# Pairing a strand and covering a helix on an Amphi-Trp domain

An exposed β-strand offers backbone hydrogen bonds that water already satisfies. A binder has to replace that water while also fitting the mixture of greasy and charged side chains nearby. That is the problem posed by the Amphi-Trp domain-containing protein from Actinosynnema sp. ALI-1.44.

Target sequence: MTEPSTTDTEPTAFSVFLAQHAKGRTHDELSEKLRDLILAVQDIGKAGTLTLKIGAKRVNDGQVELAAQVTTKLPDIPQASIWFATADGDLTRDDPSQIALYEENRNR

Our 66-residue minibinder meets it with one strand and two helices.

Starting sequence: DFWIEFTVEVSEDNVDRREALRDLAEQFAEAFEEALEELGEDEEERELIRALRRAFEEFLEDLAES

Modelled complex:
Amino acid sequence: MTEPSTTDTEPTAFSVFLAQHAKGRTHDELSEKLRDLILAVQDIGKAGTLTLKIGAKRVNDGQVELAAQVTTKLPDIPQASIWFATADGDLTRDDPSQIALYEENRNR
Amino acid sequence: DFWIEFTVEVSEDNVDRREALRDLAEQFAEAFEEALEELGEDEEERELIRALRRAFEEFLEDLAES
Repeated sequence: MTEPSTTDTEPTAFSVFLAQHAKGRTHDELSEKLRDLILAVQDIGKAGTLTLKIGAKRVNDGQVELAAQVTTKLPDIPQASIWFATADGDLTRDDPSQIALYEENRNR
Repeated sequence: DFWIEFTVEVSEDNVDRREALRDLAEQFAEAFEEALEELGEDEEERELIRALRRAFEEFLEDLAES
């Protein structure tokens, strides 16, 4: 007779925490922000990030307080031109650092 | 007490939602393992972080199914 050690279908403490923290707002916010991030990356073709901060502290014997924050940085829609400043003080649309990086790689 | 901050990237190379979530789960798992290495000898905090990692992986799996 096998013992079902991993077939428990009950939600974990963290999943319960996310569903109930701030009346489920953290769970909903994480889900929504992640969906928005993925869709924005798909639409714009540039990378974005998601930051999750999880805090835990022991408040008493057998009691742990959990906290969570969710933020995202969506890729920007291009609304401005990017220019590079050269050492001579000119502005150029060509990346002069590519030349500098090429020189450094050659000296490796 | 302690805080763990995770920053993960969704790149344009991995635009499938399911694949993006899998990549995020891998990045989070690596961040949790790095946090475990930094804690040193506090076994109670290490066990807490392991429990959080497992719970978070289940959360991401549930999110991917929705």

All structures and binding effects here are computed, not measured. Each mutant is built on the best design so far and compared with it. Substitutions always refer to the binder.

## The strand and its flanking loops

In which direction do F2->Q, V15->L's polar counterpart V15->Q, and L63->N push binding? Prediction: downward. Strand residue F2 pairs with target A56, loop residue V15 touches target Q42, and L63 in the second helix touches target S31. The mutant has no reliable modelled pose, so its contacts are unknown. Losing three nonpolar side chains at once may be too costly.

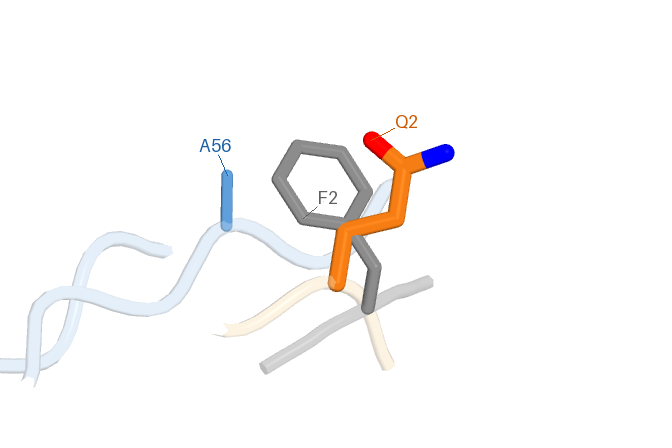
F2->Q beside target A56, with the old side chain gray, the new one orange and the target blue. Here and below, any dashes link polar atoms that lie close in one sampled model; only those that persist from model to model count as bonds in the text.

Are F6->M and E12->P neutral for binding? Prediction: no, they are beneficial. M6 keeps the strand's backbone hydrogen bond to target L52 and adds packing against target L52 and I54. In the loop, P12 reaches target V41 and K46 as well as the G45 that glutamate touches. Flexible methionine and compact proline plausibly fit these surfaces more closely. Both are carried forward.

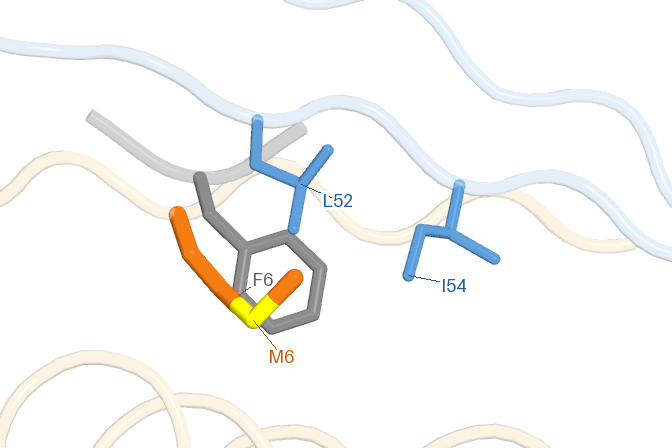
F6->M with target L52 and I54.

Would F2->Y and E5->F leave the binder binding any differently? Prediction: no, essentially no differently. Y2 preserves the backbone bond to target A56, while F5 touches target K53 but gives up T51. These strand positions seem to gain little from the new side chains, and we keep neither.

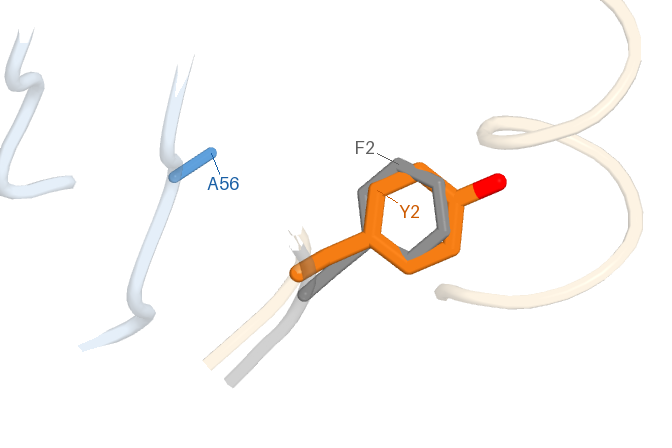
F2->Y beside target A56.

Which way do D1->N and I4->V move binding? Prediction: nowhere; it stays put. The terminal residue still rests on target K57, and V4 retains the backbone bond to target I54, which needs no particular side-chain length. The best design so far stands.

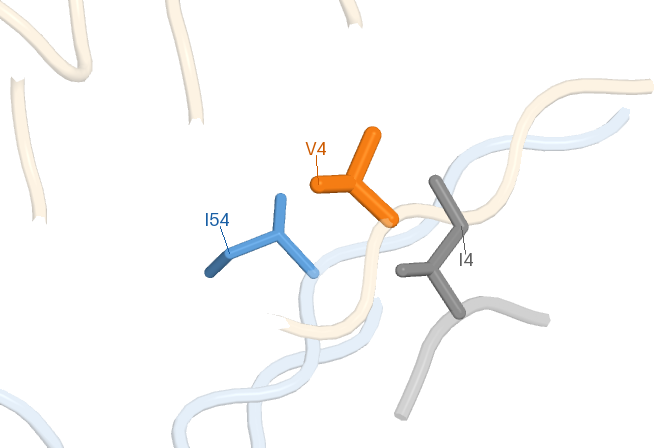
I4->V beside target I54.

## Where strand and helices meet

Is the pair D1->S and L60->F a neutral change? Prediction: no, it helps. S1 stays against target K57. In the second helix, L60 only grazes target L30, whereas F60 packs against target L52, and binder F28 now meets target I54. The larger ring may fill out the hydrophobic core, although the serine could also contribute. Both stay.

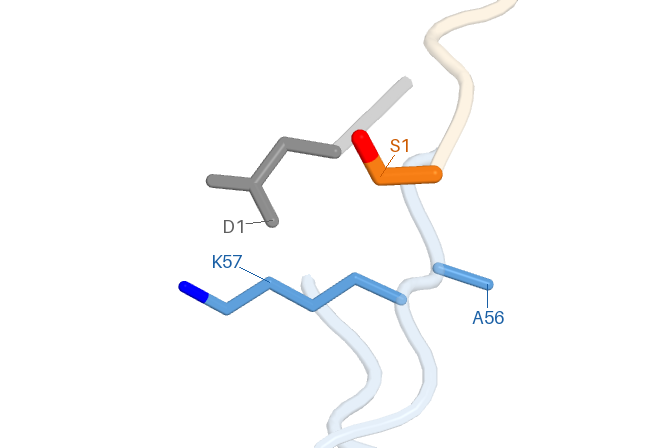
D1->S near target A56 and K57.

Would S1->L, W3->T, M6->E and F59->W alter binding? Prediction: not appreciably. In the second helix, W59 adds packing on target F17 and L52 and hydrogen bonds to target A22 and H27. L1 trades target K57 for A56. Along the strand, however, T3 and E6 both lose packing on target I54, and E6 also loses it on L52. Gains and losses may cancel, and none is kept.

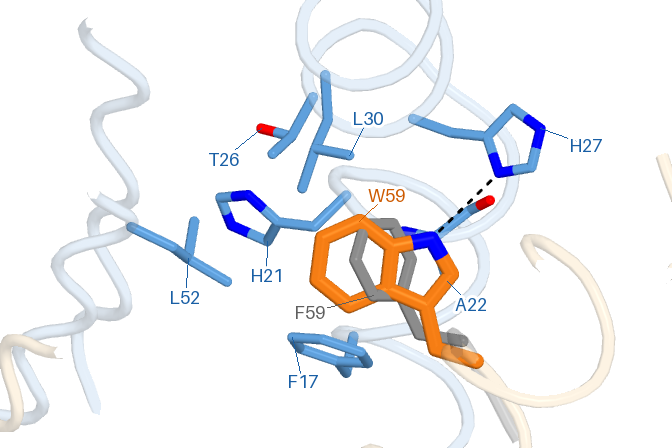
F59->W among target F17, H21, A22, T26, H27, L30 and L52.

In which direction do F2->M, W3->E, V8->Y and L21->I push binding? Prediction: upward. M2 and Y8 retain their backbone bonds to target A56 and L50, and I21 in the first helix still touches target L34. E3 loses most of tryptophan's packing on target K53, I54 and G55. An acid near that lysine might help, but the contacts do not explain the gain. All four go forward.

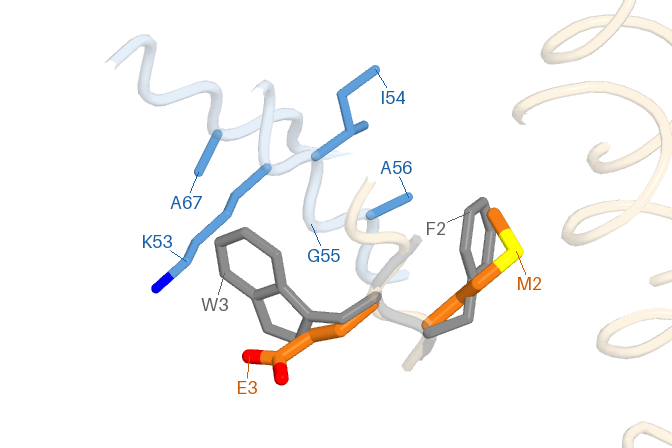
W3->E and F2->M with target K53, I54, G55, A56 and A67.

Are I4->P, E47->D and L52->W neutral? Prediction: no, they are detrimental. P4 keeps a backbone bond to target I54 and packs against it, but proline lacks an amide hydrogen and generally suits strands poorly. In the second helix, W52 trades target L66 for F14 and V64, while neither acid at position 47 makes a lasting contact. Strand strain or excess bulk could be responsible, and the mutant is dropped.

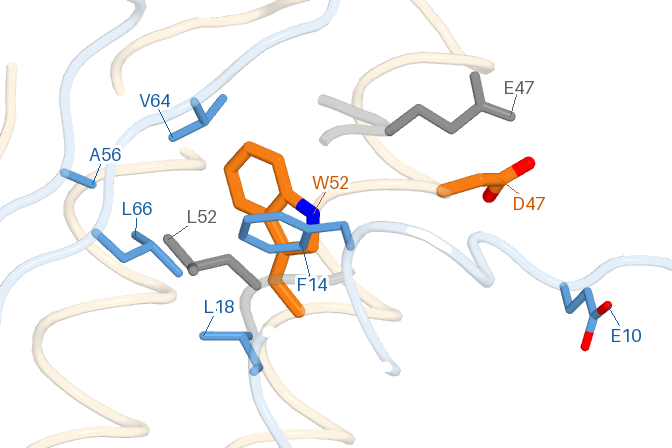
L52->W and E47->D with target E10, F14, L18, A56, V64 and L66.

Would E45->Q and F56->E, both in the second helix, make binding any different? Prediction: yes, weaker. Position 45 only brushes target R58 either way. F56 packs on target I54 and L66, whereas E56 hardly reaches I54. A charge beside those greasy side chains is the likely liability, and we keep neither substitution.

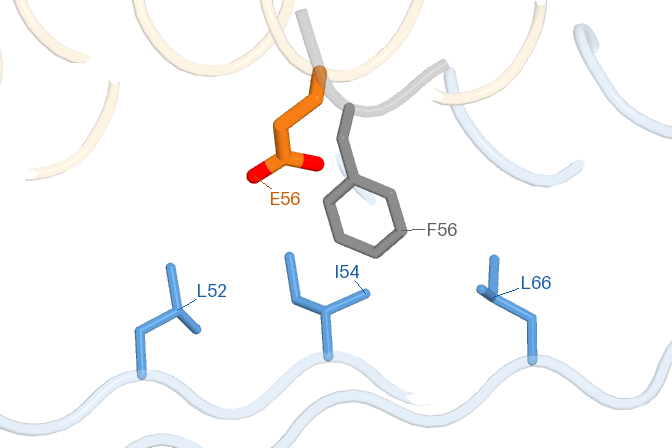
F56->E near target L52, I54 and L66.

## Around the helices

Where do R17->M, F28->Q and E47->K send binding? Prediction: sharply downward. In the first helix, M17 touches target R35, I38 and L39 but cannot make arginine's hydrogen bond to target S31. Q28 loses the ring's contact with target I54, and K47, like the glutamate, has no stable partner. Giving up both a polar anchor and core packing probably hurts. The mutant is set aside.

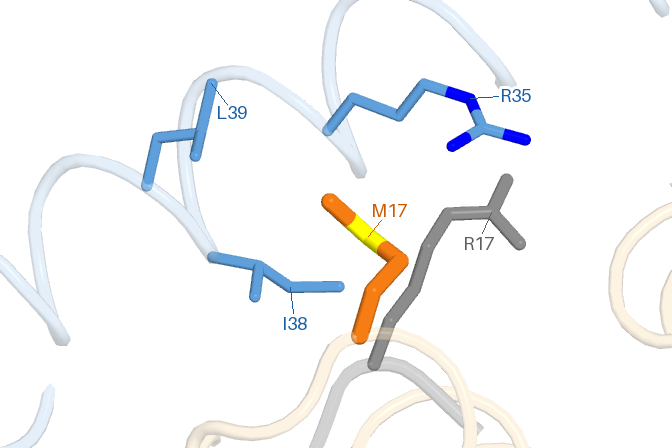
R17->M near target R35, I38 and L39, with the old binder overlaid on the new pose.

Do V15->L, A20->V and E44->D amount to a neutral change? Prediction: no, a harmful one. Loop residue L15 adds target I38 and V41 to its Q42 contact, and V20 in the first helix stays on target L34. In the second helix, D44 grazes target R58, where E44 sits near the like-charged target D61. These look harmless, but binder M6 loses its packing on target L52 and I54, so added bulk may disturb the fit elsewhere. None is retained.

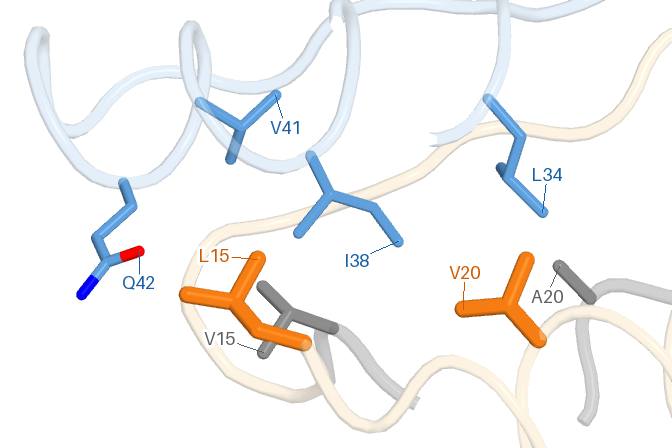
V15->L and A20->V with target L34, I38, V41 and Q42.

Would E5->R and L48->F change how the binder binds? Prediction: essentially not. Strand residue R5 touches target T51 and K53 just as glutamate does, despite the reversed charge. In the second helix, F48 keeps target V64 and exchanges G62 for F14, apparently an even trade. The best design so far is unchanged.

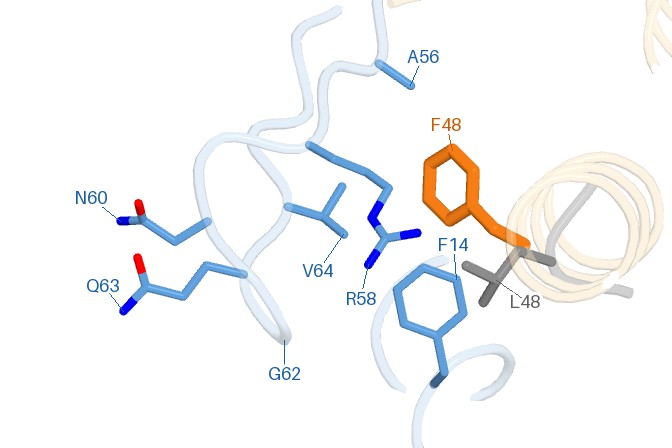
L48->F among target F14, A56, R58, N60, G62, Q63 and V64.

## The second helix and the strand

In which direction do F56->A, F59->L and D62->S push binding? Prediction: upward. A56 surrenders most of the ring's packing on target I54 and L66. L59 keeps target T26 and H27 while exchanging L30 for K23. S62 hydrogen-bonds to target H27, which aspartate only skims, and binder E47 gains a salt bridge to target R58. Smaller side chains may let the second helix settle differently. The result also suggests that the earlier trouble with E56 lies more in its charge than in the missing ring. All three are adopted.

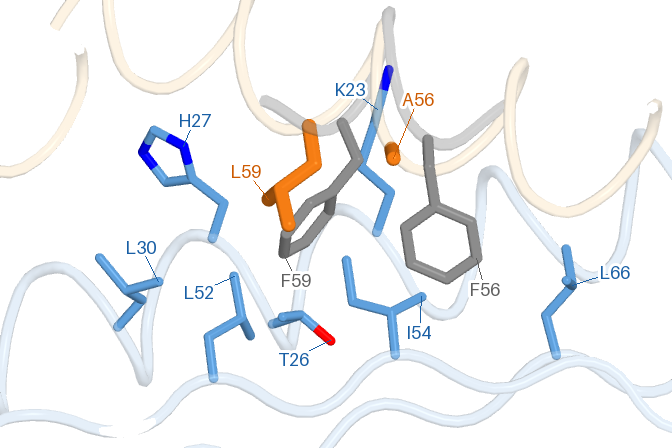
F59->L and F56->A with target K23, T26, H27, L30, L52, I54 and L66.

Are S1->Q, E3->I and E9->Y neutral for binding? Prediction: no, they are strongly detrimental. Q1 still touches target K57, and Y9 still touches target A47 and T49. I3 loses glutamate's packing on target K53 and G55, and binder V10 loses target I38. Removing two acids along a lysine-bearing target strand may matter, but these modest contact changes hardly explain so large a drop. We discard the mutant.

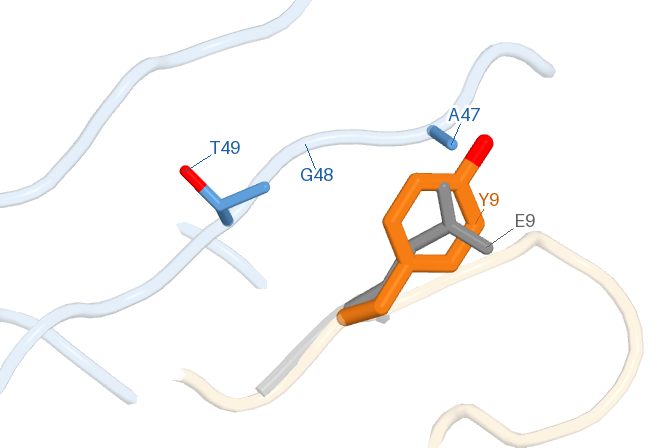
E9->Y beside target A47, G48 and T49.

Would A51->I and E58->Q in the second helix affect binding? Prediction: hardly at all. Like alanine, I51 only skirts target V64 and L66. Q58 loses the salt bridge to target K23, suggesting that this ion pair is dispensable here. Neither is carried forward.

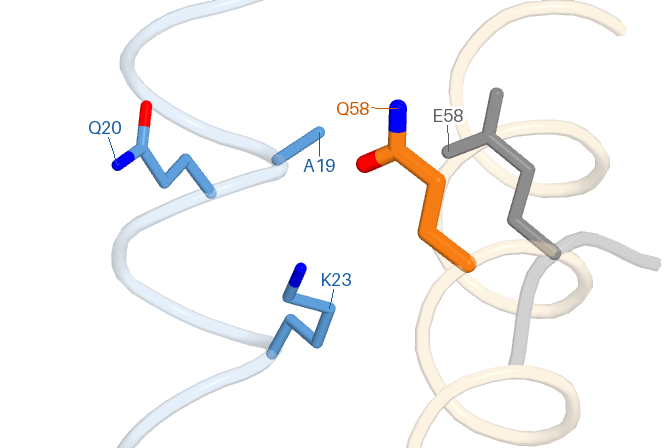
E58->Q near target A19, Q20 and K23.

Which way do E47->D, L52->E, L63->K and S66->N move binding? Prediction: far downward. D47 loses the salt bridge to target R58. E52 abandons leucine's packing on target I54, G55 and A56, and K63 leaves target H27 and L30. Terminal N66 loses a faint touch on target H27, and the pose shifts. Charging two packing positions plausibly unseats the second helix, so this mutant is rejected.

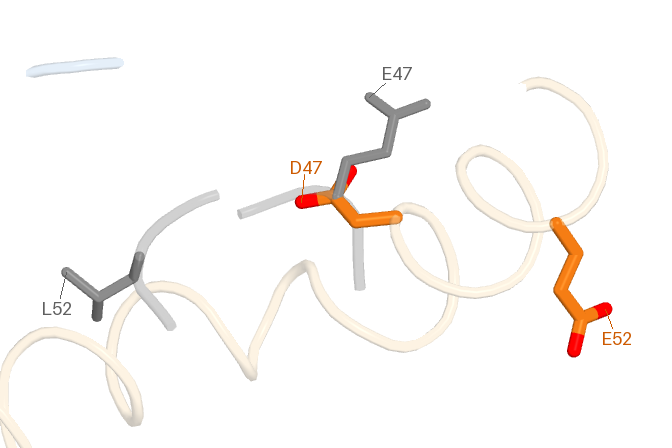
L52->E and E47->D, with the old binder overlaid on the new pose and no target residue close enough to draw.

## What the site asks for

The best design overall is the one completed by F56->A, F59->L and D62->S. It is predicted to bind far better than the start, with a confidently modelled interface.

Final sequence: SMEIEMTYEVSPDNVDRREAIRDLAEQFAEAFEEALEELGEDEEERELIRALRRAAEELFESLAES

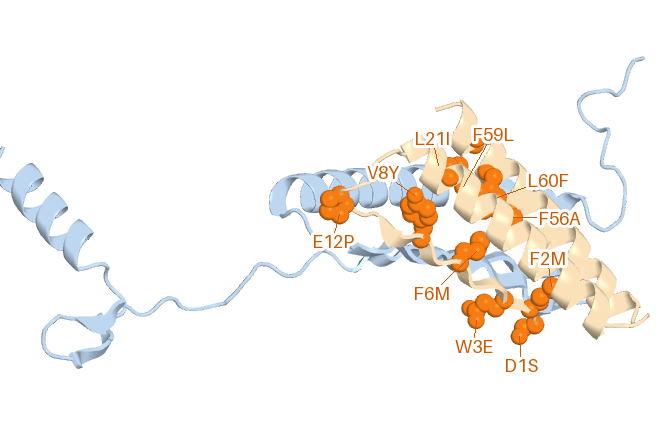
The final complex, with the target pale blue, the binder pale orange and side chains that differ from the start as orange spheres.

The predictions favor a strand whose positions 2, 4, 6, 8 and 10 hydrogen-bond to the backbone of target A56, I54, L52, L50 and G48. Positions 2 and 5 tolerate varied side chains, while M6, V10 and P12 supply nonpolar packing. Glutamates at 3 and 9 appear worth keeping, though neither is tested alone.

On the binder's helices, the predictions favor hydrophobic residues at 28, 52, 60 and 63, with a small alanine at 56 alongside leucine at 59. The favored polar partners are R17 for target S31, E47 for target R58 and S62 for target H27.

They argue against charges at binder positions 52, 56 and 63, proline at 4, and extra bulk around 15 and 20. Each warning comes from substitutions made in combination, so each remains an inference.